A phenylalanine sits on a helical stretch of a head-tail adaptor protein from the Terrabacteria group, offering its aromatic ring to a binding partner. Beside it, beta strands supply more hydrophobic surface, along with polar and charged side chains. This is the site for a 74-residue helical minibinder.

The target sequence: MFPSSPNIRLTLLKITLVKDEIGNQGYGFISKKEVIGISKSVTSKEYYESKKNEYKVDMALKVQSFLYDGSKYAIIDDLIYQIERTYLQGQFLELYLMEIKMKVSDIHGYIE

The starting binder: SMTKKEIRQKIEKILNEYNDSLARLRASGGATKEDFERASAEKNRKMLALYDRAKAEGKLDAFLEASFKLVLQQ

Predicted starting complex, target first:
């Protein structure tokens, strides 16, 4: 591992589909887990894979693999990202994140 | 409640025990993939228990920084 990059604080987030009081589709909170990560560069291969699959990777980072709980979303600086792809590399797991328009306020039952 | 030093020492102990287990498995000559996976799972179980304790004591930042740095040194 090269010398340290700034540590990134993130919250792994599990949500589910629910219906609100008037029957509209919404998001329900399941769980959250605070972890720390380190940023990494998105390689040419990873960039082309995101383009081929018609999604945009906005950020890539590594977390310790034992902390990952299968969450499909993460919160970083109050923005919600979808975890599009993971790659295990030893005791670290690479996460490839796409920012999505969902806000924390859109999640029914979210507990701070 | 744990101090920052105690948290680091507990993480070091977990990692040292894991490395000792790996050394024993490598020396045995008959170790299977499942043996290595079990050793890793036991280490992870202990790390997650310490995560929970550190969080309950308001020391999660200290745990996250220490565990990340110590794993990088491995």
């Amino acid at each position: 591992m090269f010398p340290s990059s700034p540590n990134i604080r993130l919250t792994l987030l599990k949500i589910t589909l629910v219906k609100d009081e008037i029957g509209n589709q919404g998001y329900g909170f399941i769980s959250k887990k605070e972890v720390i990560g380190i940023s990494k560069s998105v390689t040419s291969k990873e960039y082309y894979e995101s383009k081929k699959n018609e999604y945009k990777v906005d950020m890539a980072l590594k977390v310790q693999s034992f902390l990952y709980d299968g969450s499909k979303y993460a919160i970083i600086d109050d923005l919600i990202y979808q975890i599009e792809r993971t790659y295990l590399q030893g005791q670290f797991l690479e996460l490839y994140l796409m920012e999505i328009k969902m806000k924390v306020s859109d999640i029914h039952g979210y507990i701070e | 409640s744990m101090t920052k030093k105690e948290i680091r020492q507990k993480i070091e102990k977990i990692l040292n025990e894991y490395n000792d287990s790996l050394a024993r498995l490598r020396a045995s000559g008959g170790a299977t993939k499942e043996d290595f996976e079990r050793a890793s799972a036991e280490k992870n179980r202990k790390m997650l228990a310490l995560y929970d304790r550190a969080k309950a004591e308001g020391k999660l930042d200290a745990f996250l920084e220490a565990s990340f740095k110590l794993v990088l040194q491995q």

All structures and outcomes here are computed rather than measured, so every statement about binding is a prediction from a modeled interface.

That phenylalanine is the target's Phe66, initially surrounded by Asn44, Met47 and Leu48 from the binder's second helix and Phe63 from its third. The third helix also runs across the target's strands, where binder Asp61 forms a salt bridge with target Arg9. A script chooses the binder mutations and applies them to the parent, meaning the best design so far.

## Design 1: F63R

With F63R, affinity for the target will probably fall sharply. The binder's Phe63 rests against target Phe66, and the arginine variant cannot be placed reliably on the target. A flexible, charged side chain is likely a poor substitute in this pairing of aromatic rings. The starting binder remains the parent.

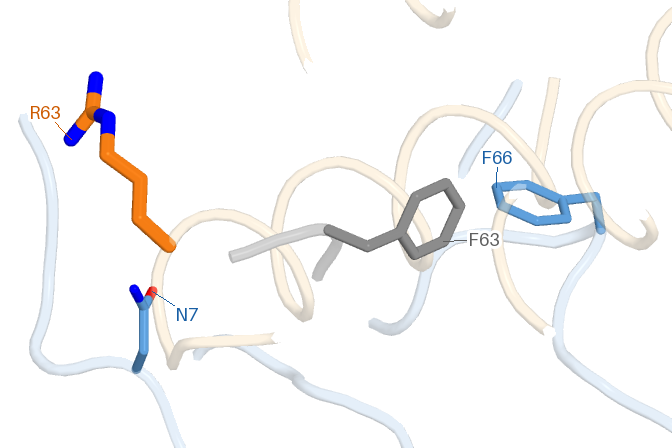
F63R laid onto the parent's pose, with the old side chain in gray, the new one in orange, and target Asn7 and Phe66 in blue. Throughout, dashed lines are the polar contacts of just the one model drawn; the text follows the consensus of the predictions, so the two can differ.

## Design 2: F68P

Introduce F68P and what you get is a large decline in predicted binding. From the third helix, binder Phe68 contacts target Ile36, Gly37, Ile38, Gln64 and Phe92, and its backbone hydrogen-bonds to Gln64. With proline, no dependable binding arrangement emerges. Proline removes the broad ring and tends to kink helices, and either effect could be responsible.

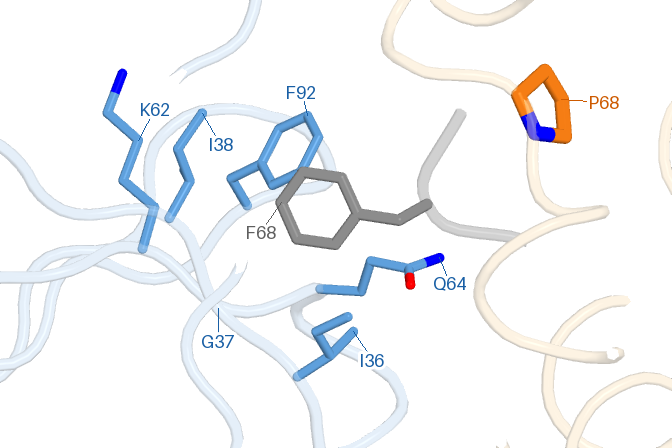
F68P laid onto the parent's pose, near target Ile36, Ile38, Gln64 and Phe92.

## Design 3: V71I

In silico, V71I should raise affinity for the target. Binder Val71, toward the end of the third helix, touches target Gln91 and Phe92. Isoleucine keeps those partners and also reaches target Gln64 and Phe66. Its extra carbon seems to fill spare room, outweighing the loss of binder Phe68's backbone hydrogen bond to Gln64. This design becomes the parent.

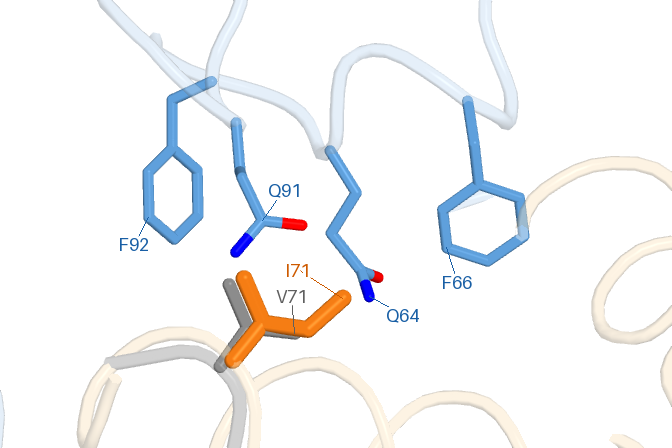
V71I among target Gln64, Phe66, Gln91 and Phe92.

## Design 4: F68L

In the event of F68L, affinity will probably decrease a great deal. Where binder Phe68 spreads across the target's strands, leucine holds no lasting contact, and the binder settles in a different pose. In this parent, at least, the smaller side chain appears unable to hold the original arrangement. Phe68 stays.

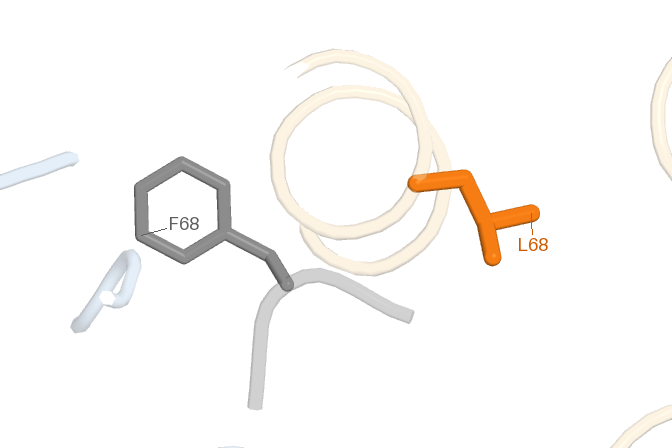
F68L, with the parent laid onto the new pose.

## Design 5: F63M

Make the F63M mutation and modeled binding declines steeply. The binder gives up the ring that meets target Phe66 and has no convincing placement on the target. Methionine is hydrophobic yet fares poorly, as arginine does, which suggests that position 63 needs phenylalanine's flat shape as well as its greasiness.

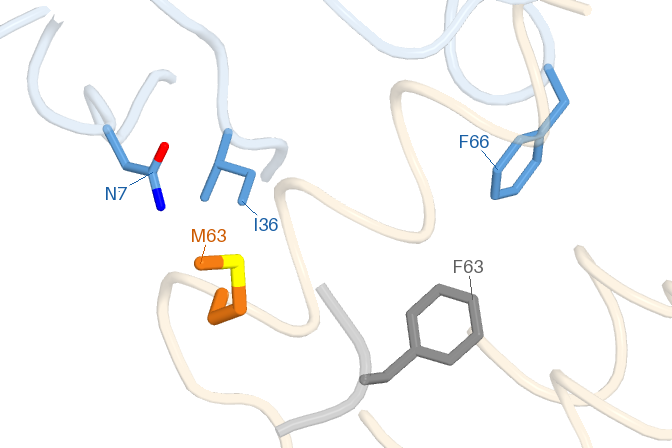
F63M laid onto the parent's pose, beside target Asn7, Ile36 and Phe66.

## Design 6: M47I+D61V+Q74S

In silico, M47I+D61V+Q74S should lower affinity substantially. Binder Ile47 still meets target Phe66, as methionine did, but binder Phe63 loses its contact with that ring. Valine at 61 gives up the salt bridge and only grazes target Arg9. At the binder's tip, residue 74 just brushes target Gln91 before and after. The lost charge pair and ring contact are both plausible causes, though no single mutation can be blamed.

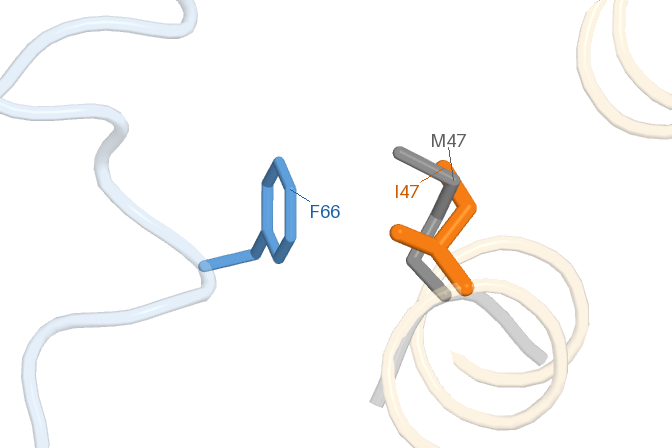
M47I next to target Phe66.

## Design 7: F63G+L64D+S67Y

With F63G+L64D+S67Y, affinity will probably drop far below the parent's. No reliable complex emerges, so only the old contacts offer clues. Glycine removes the ring facing target Phe66. Aspartate puts a charge where binder Leu64 lay against target Arg9, Val35 and Ile36. Bulky tyrosine replaces binder Ser67, a hydrogen-bond partner of target Gln64. Any of these could unseat the third helix.

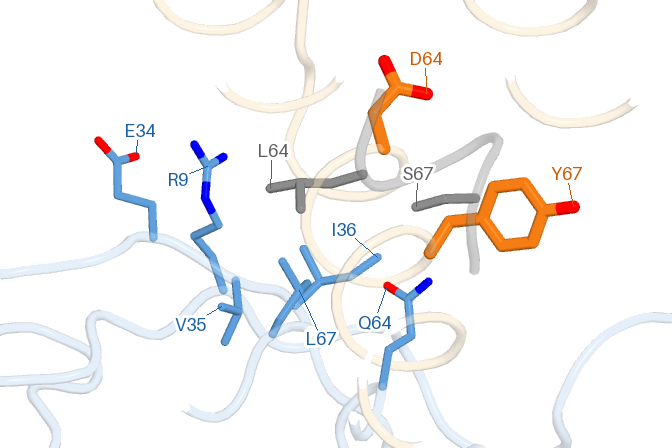
S67Y and L64D laid onto the parent's pose, near target Arg9, Val35, Ile36 and Gln64.

## Design 8: L72Y

Introduce L72Y and you get no real shift in predicted binding. Binder Leu72, at the end of the third helix, leans on target Phe92, and tyrosine does the same. There appears to be room for a ring here, but it finds no new partner. The parent keeps its leucine.

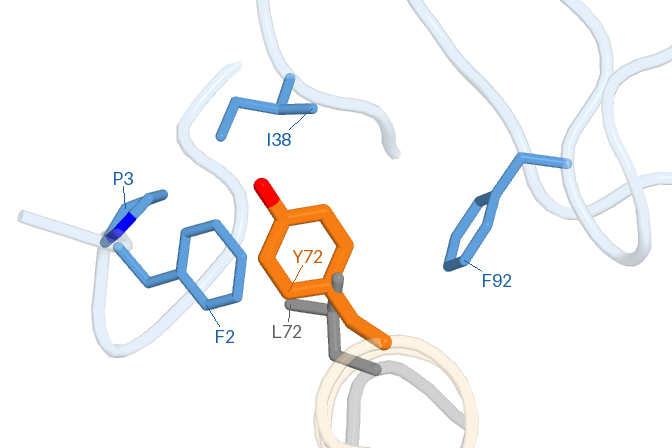
L72Y with target Phe2, Pro3, Ile38 and Phe92.

## Design 9: N44A

In silico, N44A should leave affinity about where it is. Binder Asn44 lies against target Phe66, which alanine hardly reaches, and binder Ser67 also loses its backbone hydrogen bond to target Gln64. Neither interaction seems to contribute much in this parent. The mutation is not carried forward.

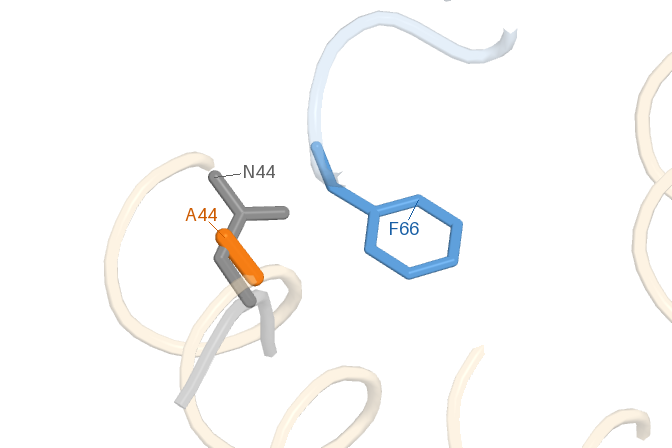
N44A beside target Phe66.

## Design 10: N44F+L64W+F68N

In the event of N44F+L64W+F68N, expect a large decrease in affinity. The binder's position on the target becomes uncertain. Larger rings at 44 and 64 may crowd the target around Phe66 and Ile36, while asparagine at 68 offers a polar amide to the nonpolar patch around target Ile38 and Phe92. These effects cannot be separated, and the parent stands.

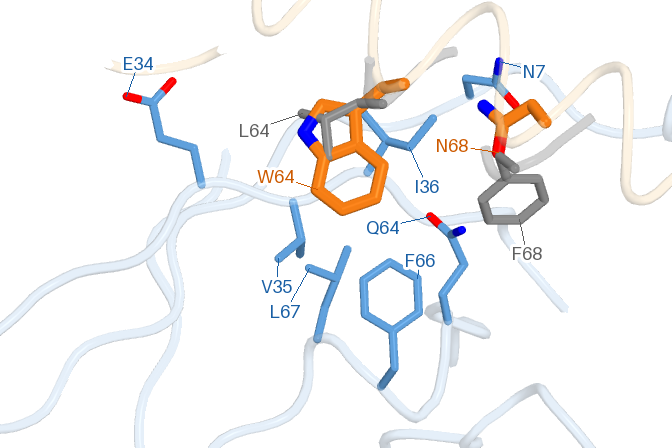
L64W and F68N laid onto the parent's pose, near target Val35, Ile36, Gln64 and Phe66.

## Design 11: L64M

Bring in L64M and the result is a steep decline in computed binding. Binder Leu64 contacts target Arg9, Val35 and Ile36. Methionine keeps Ile36 but trades the others for target Leu67, and binder Phe68 loses its own contact with Ile36. Leucine's branched shape probably fits this stretch of strand better and helps seat its neighbor on the next helical turn.

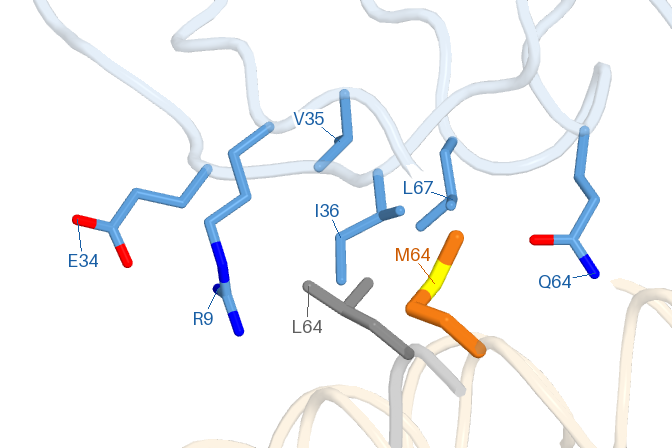
L64M among target Arg9, Val35, Ile36 and Leu67.

## Design 12: S40K

In silico, S40K should strengthen binding. Position 40 lies on the binder's second helix, and neither serine nor lysine makes a persistent contact with the target, so the contacts do not explain the gain. Lys40 joins Ile71 in the new parent.

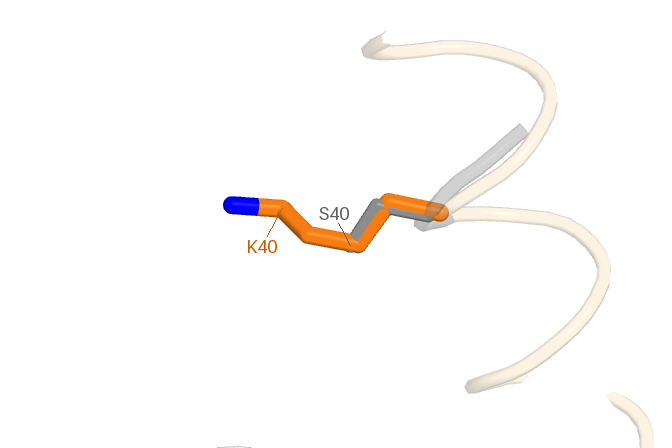
A close-up of S40K on the binder.

## Design 13: K40F+L48A+F68L

With K40F+L48A+F68L, affinity will probably increase. Binder Phe40 reaches target Ser65 and Gln91, which lysine did not, while Ala48 largely gives up leucine's contact with target Phe66. Leu68 covers less than phenylalanine did, but holds target Ile36, Ile38 and Phe92 and makes a backbone hydrogen bond to Gln64.

The surroundings adjust too. Binder Asn44 gains a hydrogen bond to target Ser65, binder Leu64 meets target Leu67, and binder Glu65 forms a salt bridge with target Arg9, though binder Ile71 loses touch with Phe66.

F68L alone is strongly disfavored in design 4, so its effect appears to depend on context. Perhaps the second helix's new contacts steady the pose enough for leucine to serve. The credit belongs to the combination, which becomes the parent.

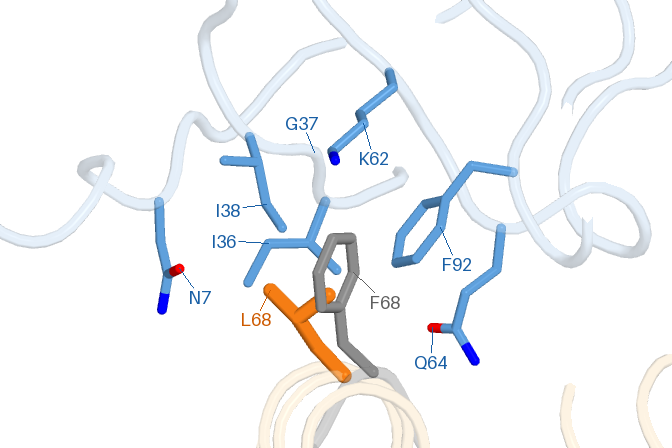
F68L with target Ile36, Ile38, Gln64 and Phe92.

## Design 14: D61W

Introduce D61W and predicted binding hardly moves. Binder Asp61 pairs with target Arg9 but also sits near the like charge of target Glu34. Tryptophan removes both attraction and repulsion, and lies against Arg9, Glu34 and Val35 instead. The gains and losses may roughly cancel. Asp61 is retained.

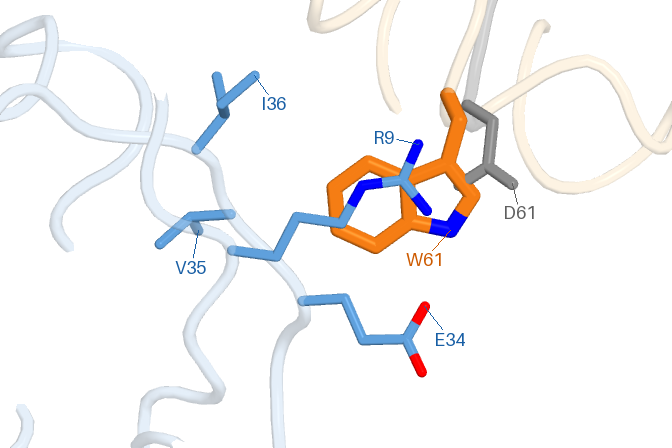
D61W beside target Arg9, Glu34, Val35 and Ile36.

## Design 15: M47V

In silico, M47V should lower affinity sharply. Binder Met47 reaches from the second helix to target Phe66, whereas valine keeps no stable contact and the binder adopts another pose. Valine is probably too short to span the gap, and its branching near the backbone suits a helix less well. Met47 stays.

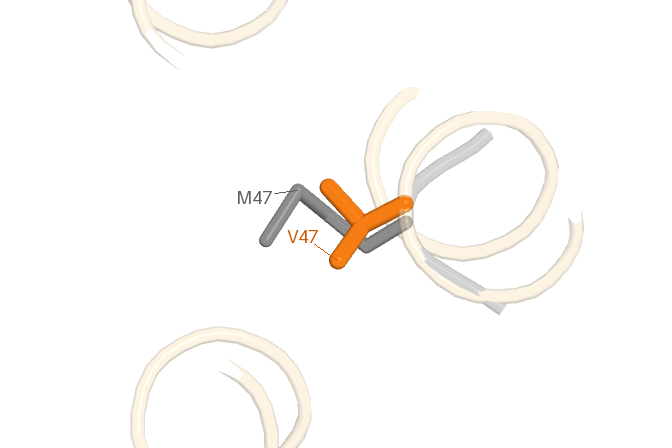
M47V, with the parent laid onto the new pose.

## Design 16: Y18T+E65F+L72Y

In the event of Y18T+E65F+L72Y, affinity will probably fall a long way. On the binder's first helix, Thr18 loses tyrosine's faint touch on target Gln91. Phe65 swaps the salt bridge to target Arg9 for contact with target Asn7 and Ile36. Binder Tyr72 keeps target Ile38 and Phe92, adding Pro3 and a hydrogen bond to Lys62.

Elsewhere, binder Leu68 gains contact with target Gln64, but binder Phe40 and Asn44 both let go of target Ser65. The new contacts apparently fail to make up for those lost, though the cost cannot be pinned on one mutation. The parent is unchanged.

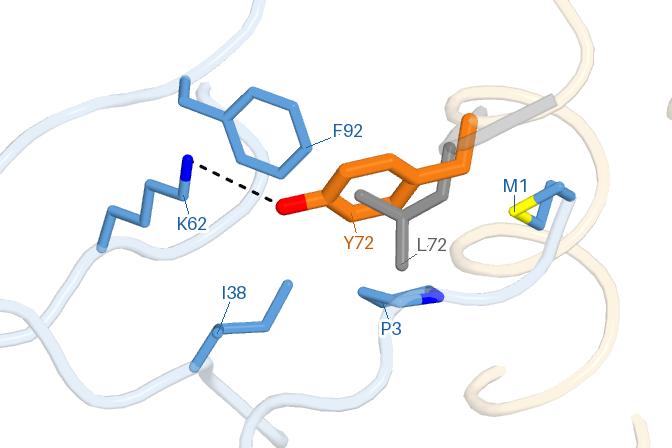
L72Y with target Pro3, Ile38, Lys62 and Phe92.

## What this target wants

The best binder overall is design 13, predicted to bind far better than the start, from which it differs by S40F+L48A+F68L+V71I.

Its sequence: SMTKKEIRQKIEKILNEYNDSLARLRASGGATKEDFERAFAEKNRKMAALYDRAKAEGKLDAFLEASLKLILQQ

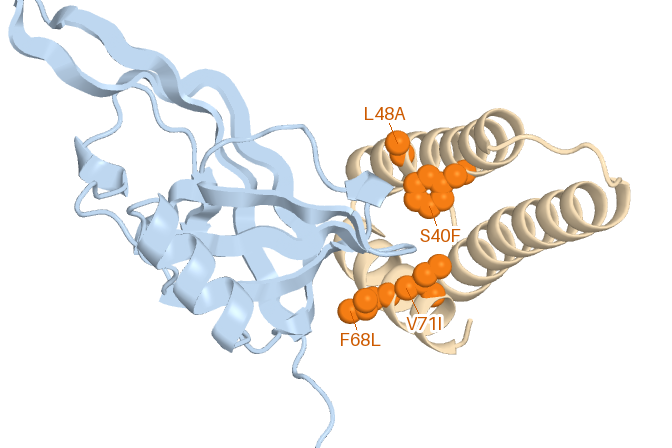
The final complex, with the target in pale blue, the binder in pale orange, and side chains that differ from the start as orange spheres.

The predictions favor a binder that holds target Phe66 with an aromatic ring at position 63 and a long, flexible methionine at 47. Along the target's strands, they favor hydrophobic side chains of particular shapes: leucine over methionine at binder position 64, and isoleucine over valine at 71. Position 68 should cover target Ile36, Ile38 and Phe92, using phenylalanine or, in the company of Phe40 and Ala48, leucine.

Around that core, the best design has binder Phe40 against target Ser65 and Gln91, hydrogen bonds from binder Asn44 and Ser67 to target Ser65 and Gln64 respectively, and acidic side chains facing target Arg9. There is some latitude, since alanine at 44, tryptophan at 61 and tyrosine at 72 are each about neutral when tried alone.

The predictions argue against removing the ring at 63, shortening 47, or putting proline or polar side chains into the hydrophobic positions of the third helix. Combinations that give up a salt bridge to target Arg9 also deserve caution, and any mutation is best judged alongside the neighbors it will have.